# Side-chain swaps in a nanobody against Dnd system-associated protein 4

The target was Dnd system-associated protein 4 from Burkholderiales.

Target sequence: MRKQSLFSKERLVYWSDEFTDAVNLLTGKDAQGNATHPPLCSLNADAIALAAAIGMRHKRKREFGNGVRKEISTATFATRGLEPYIFLVGLLGGSMTNVEILRPDNEELLIKEFEQYAAGGLEFLRAEFAQAPTKGADWVLEKLFTDPSKDARNQVIPDLI

Starting nanobody, numbered sequentially along the chain: QVQLVESGGGLVQSGDSLRLSCTASGRTSSIYLMGWYRQAPGKRRELVADINDSGSTYYADSVKGRFTISRDNTKDTVYLQMNSLKPEDTAVYYCNAGLRGEIKNYWGKGTQVTVSS

Backbone model:
């Protein structure tokens, strides 16, 4: 079944190459970009959408740094069935506190909110991956799904430095 | 390859202010993100605030409105201004730096902040 795009026109979603290491880890690549392990995310778009969800969950929203911006067409997100997550993140995490962000005139703002939560999520994931350099992305993500505020089996990590 | 030196910790009373500093040395041109974590006895180390190389900031909910992070773009130094301190802010505060394009974290040795009632 073909998915109808939710955007009024094709748009671009940006991400920063500062996060190439984390995106590569999620997509099954080493630091040189070579395939080295089974990916959790088939495409960079999948990794960016996951990161935006993580950023929203942890209330991590970040304007981009000085890195080179890379782009993904919203058509790729549509083909992957990911466009609803762009809208959901923008609606629930956006600076507009109402549904006006869904209006076509606000699509660039909606995408900007998603991009900033993805950047915040990638920063969070990068820090988590760095604390467990011998573990795979699946182990790290499984750990992150545990609610830290309710988990009696907290692990103290002061010695990872 | 990056060393971080914190300063500014100490013992203060509830309601007081304190300013932490952290200076990076070494491969500082690769630093994307600098920030502060804290760890109280028996608790997980938690992110307090961070700031990226374009000046974008993040604050934990528990410190919003009381703490301000800033960064000197030319000196690889990050500051944490801590106002209206509470006993719950008592912890060892660790400076952290994240490098561009690498999955590596660098940590300072930490500085103790103690807030008495």
């Amino acid at each position: 079944m073909r998915k109808q795009s939710l955007f009024s026109k094709e748009r671009l979603v940006y991400w920063s190459d500062e996060f190439t290491d984390a995106v590569n880890l999620l997509t099954g690549k080493d630091a040189q970009g070579n395939a080295t392990h089974p990916p959790l995310c088939s495409l960079n778009a999948d990794a960016i959408a996951l990161a935006a969800a993580i950023g929203m969950r942890h209330k991590r929203k970040r304007e981009f740094g000085n890195g080179v911006r890379k782009e993904i067409s919203t058509a790729t997100f549509a083909t992957r069935g990911l466009e609803p997550y762009i809208f959901l993140v923008g609606l629930l995490g956006g600076s507009m506190t109402n549904v006006e962000i869904l209006r076509p005139d606000n699509e660039e703002l909606l995408i900007k909110e998603f991009e900033q939560y993805a950047a915040g999520g990638l920063e969070f994931l990068r820090a988590e991956f760095a604390q467990a350099p011998t573990k795979g992305a699946d182990w790290v993500l499984e750990k992150l799904f545990t609610d830290p505020s309710k988990d009696a089996r907290n692990q103290v990590i002061p010695d990872l430095i | 390859q990056v060393q971080l030196v914190e300063s500014g910790g100490g013992l203060v009373q509830s309601g007081d202010s304190l300013r932490l500093s952290c200076t990076a040395s070494g491969r500082t041109s690769s630093i994307y993100l600098m920030g502060w974590y804290r760890q109280a006895p028996g608790k997980r180390r938690e992110l307090v605030a961070d700031i990226n190389d374009s000046g974008s900031t993040y604050y934990a909910d528990s410190v919003k409105g009381r703490f301000t992070i800033s960064r000197d773009n030319t000196k690889d130094t990050v500051y944490l201004q801590m106002n209206s301190l509470k006993p719950e802010d008592t912890a060892v505060y660790y400076c952290n730096a994240g490098l561009r394009g690498e999955i590596k974290n660098y940590w300072g040795k930490g500085t103790q902040v103690t807030v008495s009632s």

All structures and effects described here were computed from models of the binding interface, not measured.

## 1. Asparagine 52 to serine, lysine 104 to isoleucine

The nanobody's Asn52, in CDR2, hydrogen-bonded to the backbone of target Glu63, while Lys104 in CDR3 only grazed target Arg126 and Ala130. With serine and isoleucine in their places, the variant ranked far lower than the starting sequence, which remained the working design. No reliable binding mode emerged. Serine may have been too short to reach the Glu63 backbone, but neither swap was tested alone.

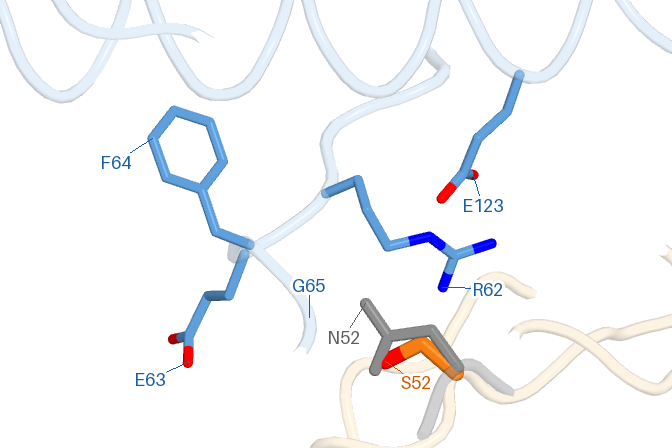
Asparagine 52 to serine, overlaid on the earlier pose, with the old side chain gray, the new one orange, and target residues including Arg62, Glu63 and Phe64 blue. Only one of the repeated predictions is pictured each time, with dashes for its possible hydrogen bonds; some don't hold up in repeat predictions, and the text doesn't count them.

## 2. Serine 54 to proline, arginine 100 to asparagine

Ser54 in CDR2 hydrogen-bonded to the backbone of target Phe64 and rested against Gly65, and Arg100 in CDR3 lay against target Glu18. This pair of swaps was predicted to be strongly deleterious, and the complex could not be modelled with confidence. Proline lacks a hydroxyl and constrains the loop, while asparagine removes a positive charge beside an acidic residue, so either could have contributed.

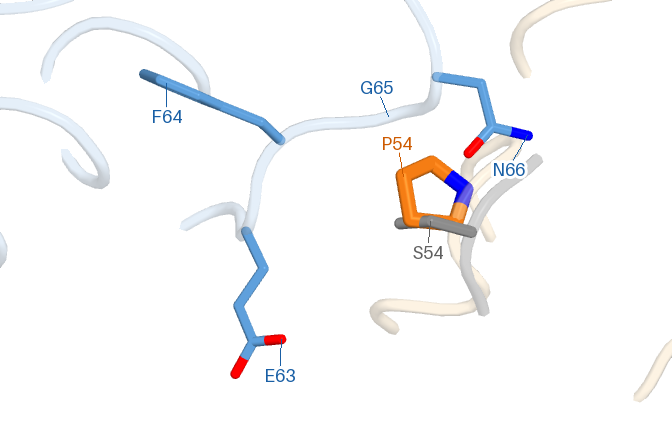
Serine 54 to proline, overlaid on the earlier pose beside target Glu63 through Asn66.

## 3. Leucine 33 to proline

Leu33 in CDR1 sat against target Glu123. Proline here, with no other change, made a far poorer predicted binder. Its placement on the target was uncertain, but proline removes a backbone NH and may have distorted the end of CDR1.

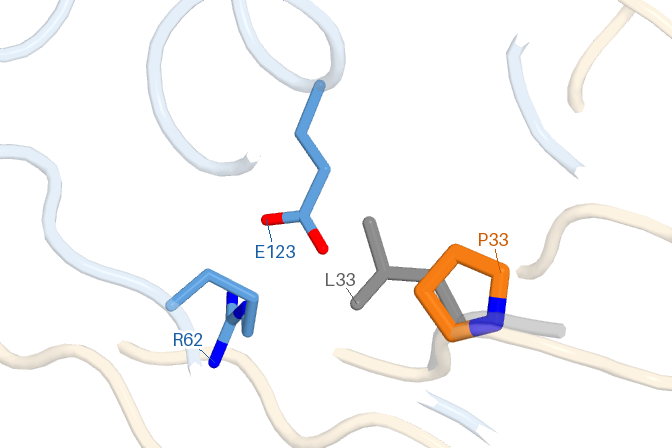
Leucine 33 to proline, overlaid on the earlier pose near target Arg62 and Glu123.

## 4. Glycine 101 to tryptophan, asparagine 105 to threonine

Both CDR3 residues made only glancing contact, Gly101 with target Glu18 and Asp21, and Asn105 with target Arg126, Ala127 and Ala130. The calculation strongly disfavored the variant and gave no trustworthy pose. A bulky indole may have fitted the acidic patch poorly, or the branched threonine may have disturbed the loop.

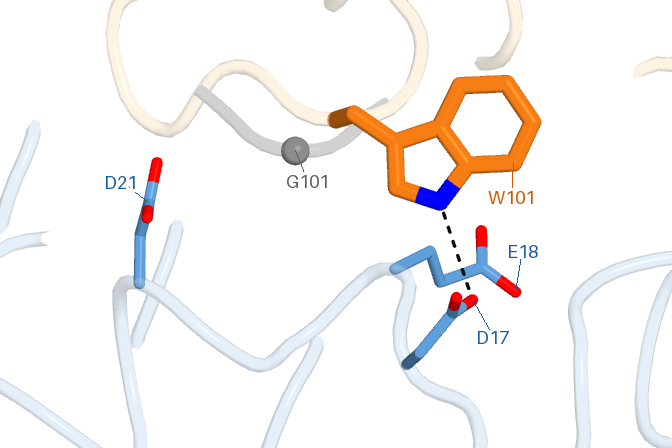
Glycine 101 to tryptophan, with target Asp17, Glu18 and Asp21.

## 5. Leucine 33 to isoleucine, glycine 101 to arginine

These swaps changed the CDR1 leucine lying against target Glu123 and the CDR3 glycine near target Glu18 and Asp21. The variant ranked far higher and became the working design, carrying both swaps forward.

Ile33 kept the Glu123 contact. Arg101 formed a salt bridge with target Asp17 and a backbone-to-backbone hydrogen bond with Glu18, and the nanobody's Asn105 gained a hydrogen bond to target Arg126. A long, flexible, positive side chain plausibly suited this acidic stretch, although the variant did not separate its contribution from that of Ile33.

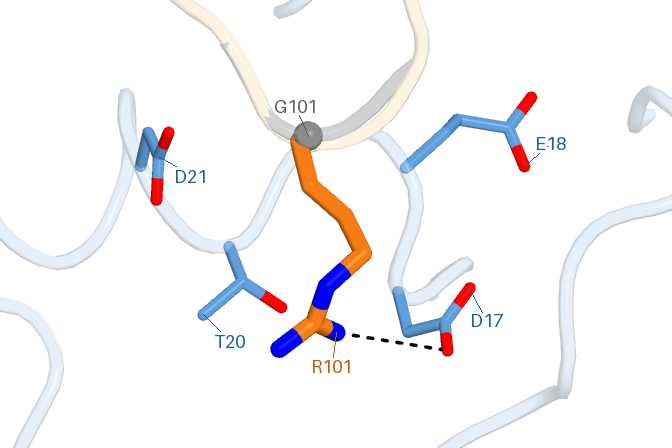
Glycine 101 to arginine, with target Asp17, Glu18, Thr20 and Asp21.

## 6. Aspartate 50 to tyrosine, serine 56 to aspartate

In CDR2, Asp50 formed salt bridges with target Arg60 and Arg62. Ser56 lay against target Glu63, hydrogen-bonded to that residue's backbone, and used its own backbone to bond with Arg62. Together the swaps were expected to reduce affinity sharply relative to the working design. No dependable structure resulted. Tyrosine would forfeit the salt bridges, and Asp56 would put a negative charge beside Glu63, making both plausible liabilities.

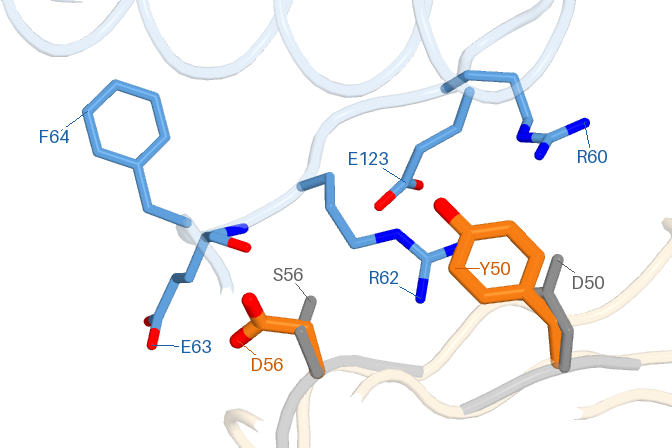
Aspartate 50 to tyrosine and serine 56 to aspartate, overlaid on the earlier pose near target Arg60, Arg62 and Glu63.

## 7. Aspartate 53 to valine

Asp53 in CDR2 nestled against target Gly65 and Asn66, hydrogen-bonding to Asn66 through both its backbone and its side chain. The valine variant ranked far lower and had no well-defined pose. A valine side chain cannot accept a hydrogen bond from the Asn66 backbone, which probably cost CDR2 part of its hold on this target loop.

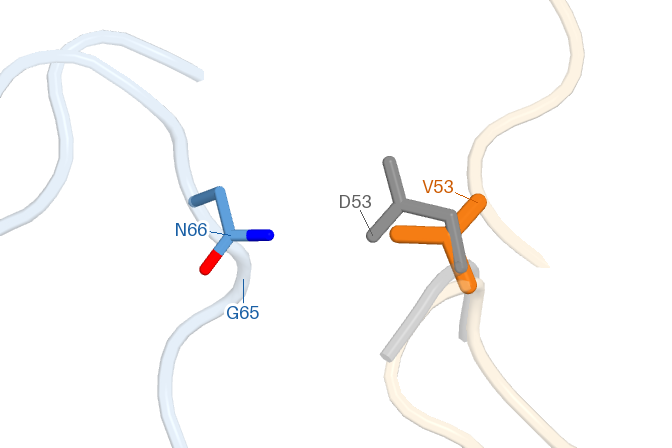
Aspartate 53 to valine, with target Gly65 and Asn66.

## 8. Aspartate 50 to alanine, serine 54 to glutamate

The nanobody's Asp50 paired with target Arg60 and Arg62, and its Ser54 fitted against the target backbone at Phe64 and Gly65. Alanine and glutamate made a much poorer predicted binder, whose contacts could not be assigned reliably. Lost charge pairing was one possible cause, and crowding by a long glutamate in a serine's space was another.

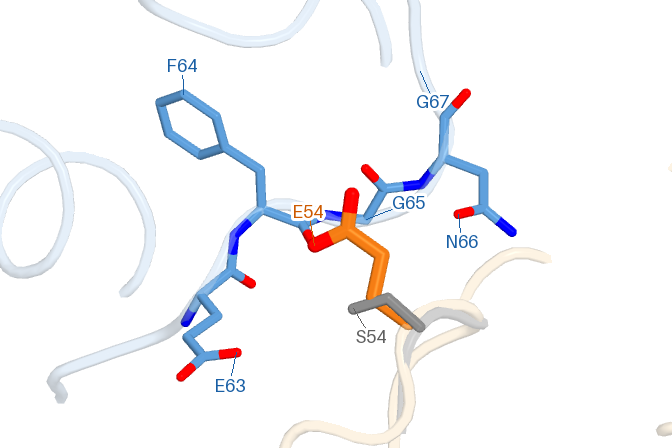
Serine 54 to glutamate, overlaid on the earlier pose beside target Glu63 through Gly67.

## 9. Aspartate 53 to leucine

Leucine replaced the CDR2 aspartate that contacted target Gly65 and hydrogen-bonded to Asn66. The swap was predicted to be highly deleterious.

Leu53 found no consistent partner. The nanobody's Ser54 also lost its contact with target Gly65, and Asn105 its bond to target Arg126. CDR3 made new contacts that evidently did not compensate: Arg100 formed a salt bridge with target Glu18, and Ile103 gained a backbone hydrogen bond to target Asp21 and leaned on Arg126. As with valine, a nonpolar side chain seemed unable to stand in for the carboxylate.

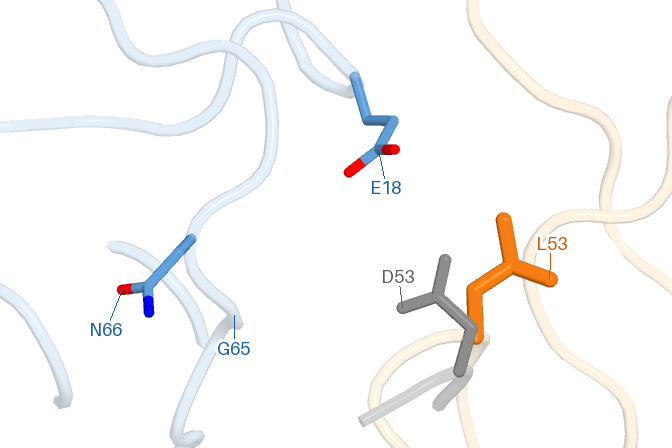
Aspartate 53 to leucine, with target Glu18, Gly65 and Asn66.

## 10. Arginine 101 to isoleucine

Arg101 in CDR3 held the salt bridge to target Asp17 and the backbone bond to Glu18. With isoleucine there, the design ranked far lower.

Ile101 merely brushed target Asp17, Glu18, Asp21 and Arg126. The hydrogen bonds from nanobody Ser56 to target Arg62 and from nanobody Asn105 to target Arg126 also disappeared. Since Ile33 stayed in place, this variant showed that the arginine mattered in its own right, probably through its charge and reach.

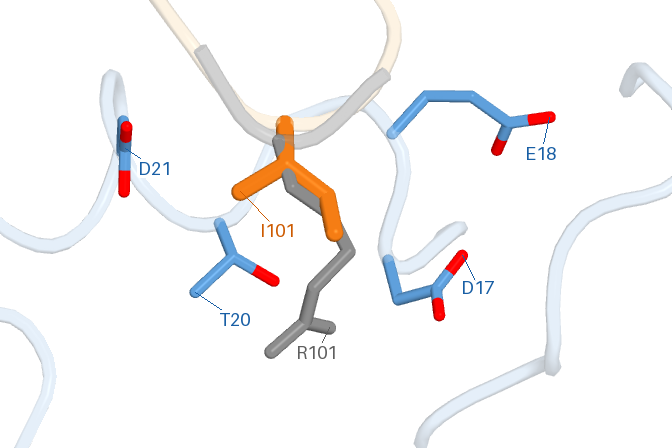
Arginine 101 to isoleucine, with target Asp17, Glu18, Thr20 and Asp21.

## 11. Aspartate 50 to leucine, isoleucine 103 to valine

Asp50 in CDR2 bridged to target Arg60 and Arg62, while Ile103 in CDR3 sat in a largely hydrophobic patch formed by the target's helical residues Asp21, Ala22, Leu25, Phe129 and Ala130. The variant was heavily disfavored by the calculation, with no credible placement. Valine may have underfilled the patch, but losing the Asp50 charge could have been enough by itself.

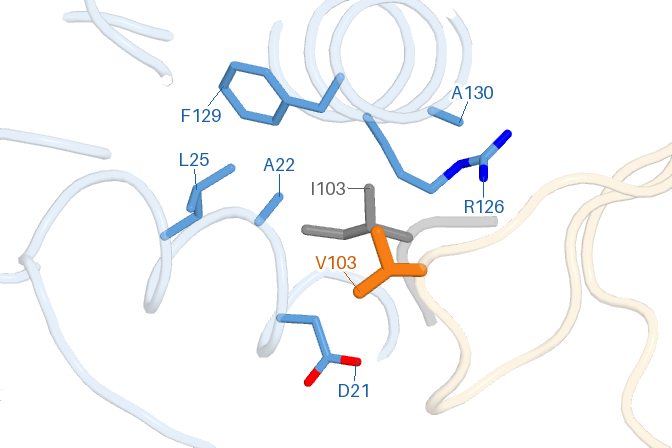
Isoleucine 103 to valine, overlaid on the earlier pose near target Ala22, Leu25, Phe129 and Ala130.

## 12. Tyrosine 32 to arginine, isoleucine 103 to phenylalanine

Tyr32 in CDR1 rested on target Glu18 and Phe19, and the nanobody's Ile103 occupied the patch around target Leu25 and Phe129. These swaps were expected to reduce affinity greatly. The pose was too uncertain to show why. Arginine may have been a poor substitute for an aromatic ring beside Phe19, or phenylalanine may have been too large for the space between the helices.

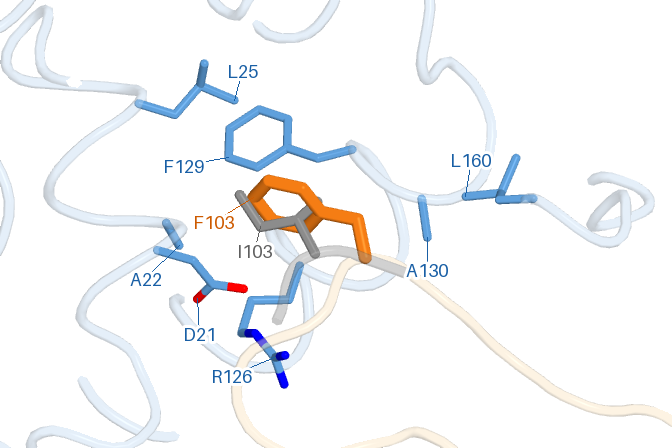
Isoleucine 103 to phenylalanine, with target Asp21, Ala22, Leu25, Phe129 and Ala130.

## 13. Glutamate 102 to arginine

In the working design, Glu102 in CDR3 hydrogen-bonded through its backbone to target Asp21. Reversing its charge was predicted to be beneficial, and Arg102 joined Ile33 and Arg101 in the new working design.

Arg102 itself only skimmed target Glu18, Asp21 and Arg126. Its neighbor Arg101 gained a backbone-to-backbone hydrogen bond with target Asp21, while the nanobody's Ser56 lost its backbone bond to target Arg62. With no new salt bridge, the gain may have come from removing a negative charge near the acidic patch, or from better seating of the loop.

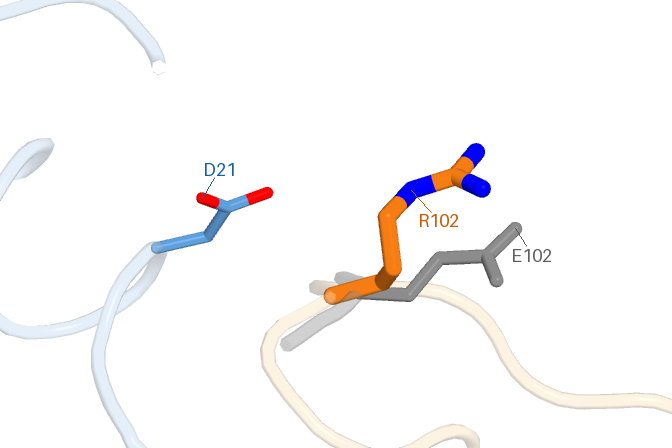
Glutamate 102 to arginine, with target Asp21.

## 14. Serine 54 to isoleucine, serine 56 to tyrosine

Both CDR2 serines hydrogen-bonded to the target backbone, Ser54 at Phe64 and Ser56 at Glu63. The variant ranked far below the updated working design and yielded no convincing complex. Small hydroxyl side chains probably let CDR2 lie close to this loop, an approach that either larger residue could have blocked.

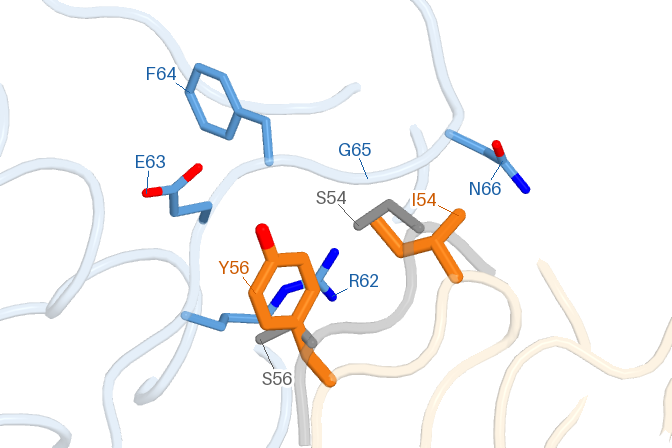
Serine 54 to isoleucine and serine 56 to tyrosine, with target Arg62 through Asn66.

## 15. Leucine 99 to aspartate, arginine 101 to leucine

In CDR3, Leu99 made only marginal contact with target Arg126. Arg101 paired with target Asp17, bonded to the backbones of Glu18 and Asp21, and lay against Thr20. The result was a far poorer predicted binder with an unresolved binding mode. Losing the arginine was a likely cause, given the effect of isoleucine at that position, though Asp99 may have added to it.

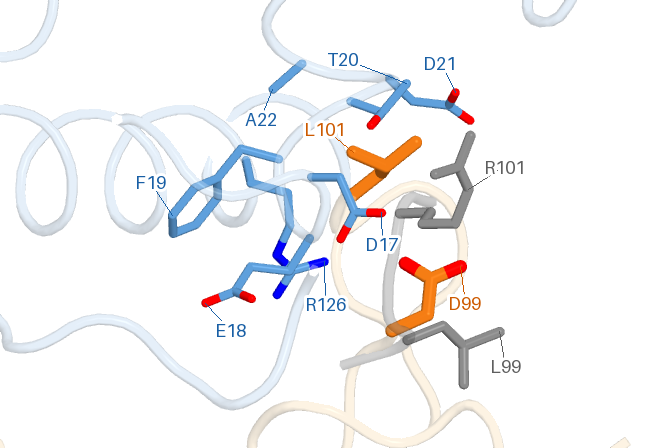
Leucine 99 to aspartate and arginine 101 to leucine, overlaid on the earlier pose near target Asp17 through Ala22 and Arg126.

## 16. Aspartate 53 to serine, serine 56 to alanine

In CDR2, Asp53 engaged target Gly65 and Asn66, and Ser56 hydrogen-bonded to the backbone of target Glu63. The calculation strongly disfavored shortening the pair.

Ser53 kept no stable contact, and Ala56 only grazed target Arg62. Their neighbors let go as well, Asn52 from target Glu63 and Ser54 from target Phe64 and Gly65. The nanobody's Tyr32 gained packing and a hydrogen bond with target Glu123, and Asp50 regained a salt bridge with target Arg60, without offsetting the losses. The CDR2 contacts thus appeared to depend on one another, although neither swap could be singled out.

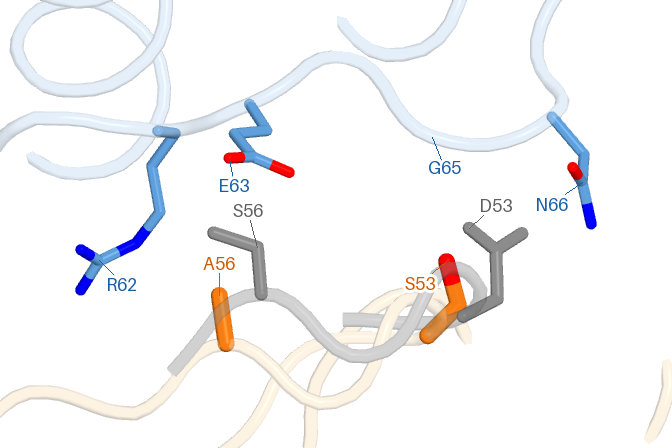
Aspartate 53 to serine and serine 56 to alanine, with target Arg62, Glu63, Gly65 and Asn66.

## What the predictions favored

The best design overall was variant 13, which carried leucine 33 to isoleucine, glycine 101 to arginine and glutamate 102 to arginine. It ranked far higher than the start, and its interface was predicted with confidence.

Final nanobody: QVQLVESGGGLVQSGDSLRLSCTASGRTSSIYIMGWYRQAPGKRRELVADINDSGSTYYADSVKGRFTISRDNTKDTVYLQMNSLKPEDTAVYYCNAGLRRRIKNYWGKGTQVTVSS

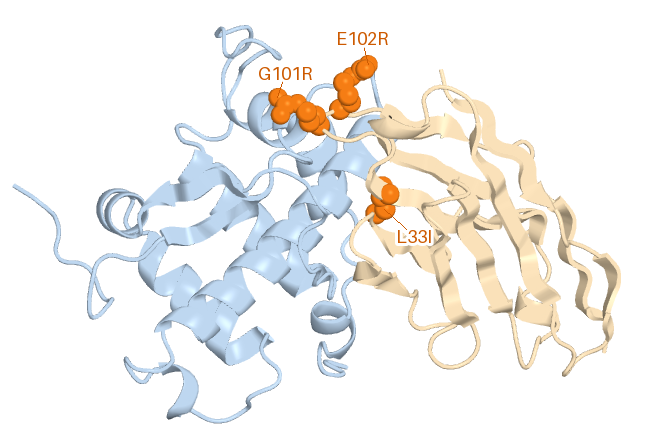
The final complex, with the target pale blue, the nanobody pale orange, and the side chains that differ from the start as orange spheres.

In CDR3, the predictions favored positive charge facing target Asp17, Glu18 and Asp21. Arg101 made the direct contacts, and arginine was preferred to glutamate at 102. Ile103 covered the hydrophobic patch around target Leu25 and Phe129, while in CDR1 the aromatic Tyr32 met target Glu18 and Phe19 and the aliphatic Ile33 met target Glu123.

In CDR2, they favored the original compact, polar residues along the target loop from Arg60 to Asn66. Asp50 supplied a negative charge for target Arg62, and Asn52, Asp53, Ser54 and Ser56 hydrogen-bonded to the target backbone.

The clearest things to avoid, each tested alone, were proline at nanobody position 33, valine or leucine at 53, and isoleucine at 101. Variants that neutralized Asp50, enlarged the CDR2 serines or resized Ile103 also ranked far lower, but those changes always came in pairs, so their individual costs remained uncertain.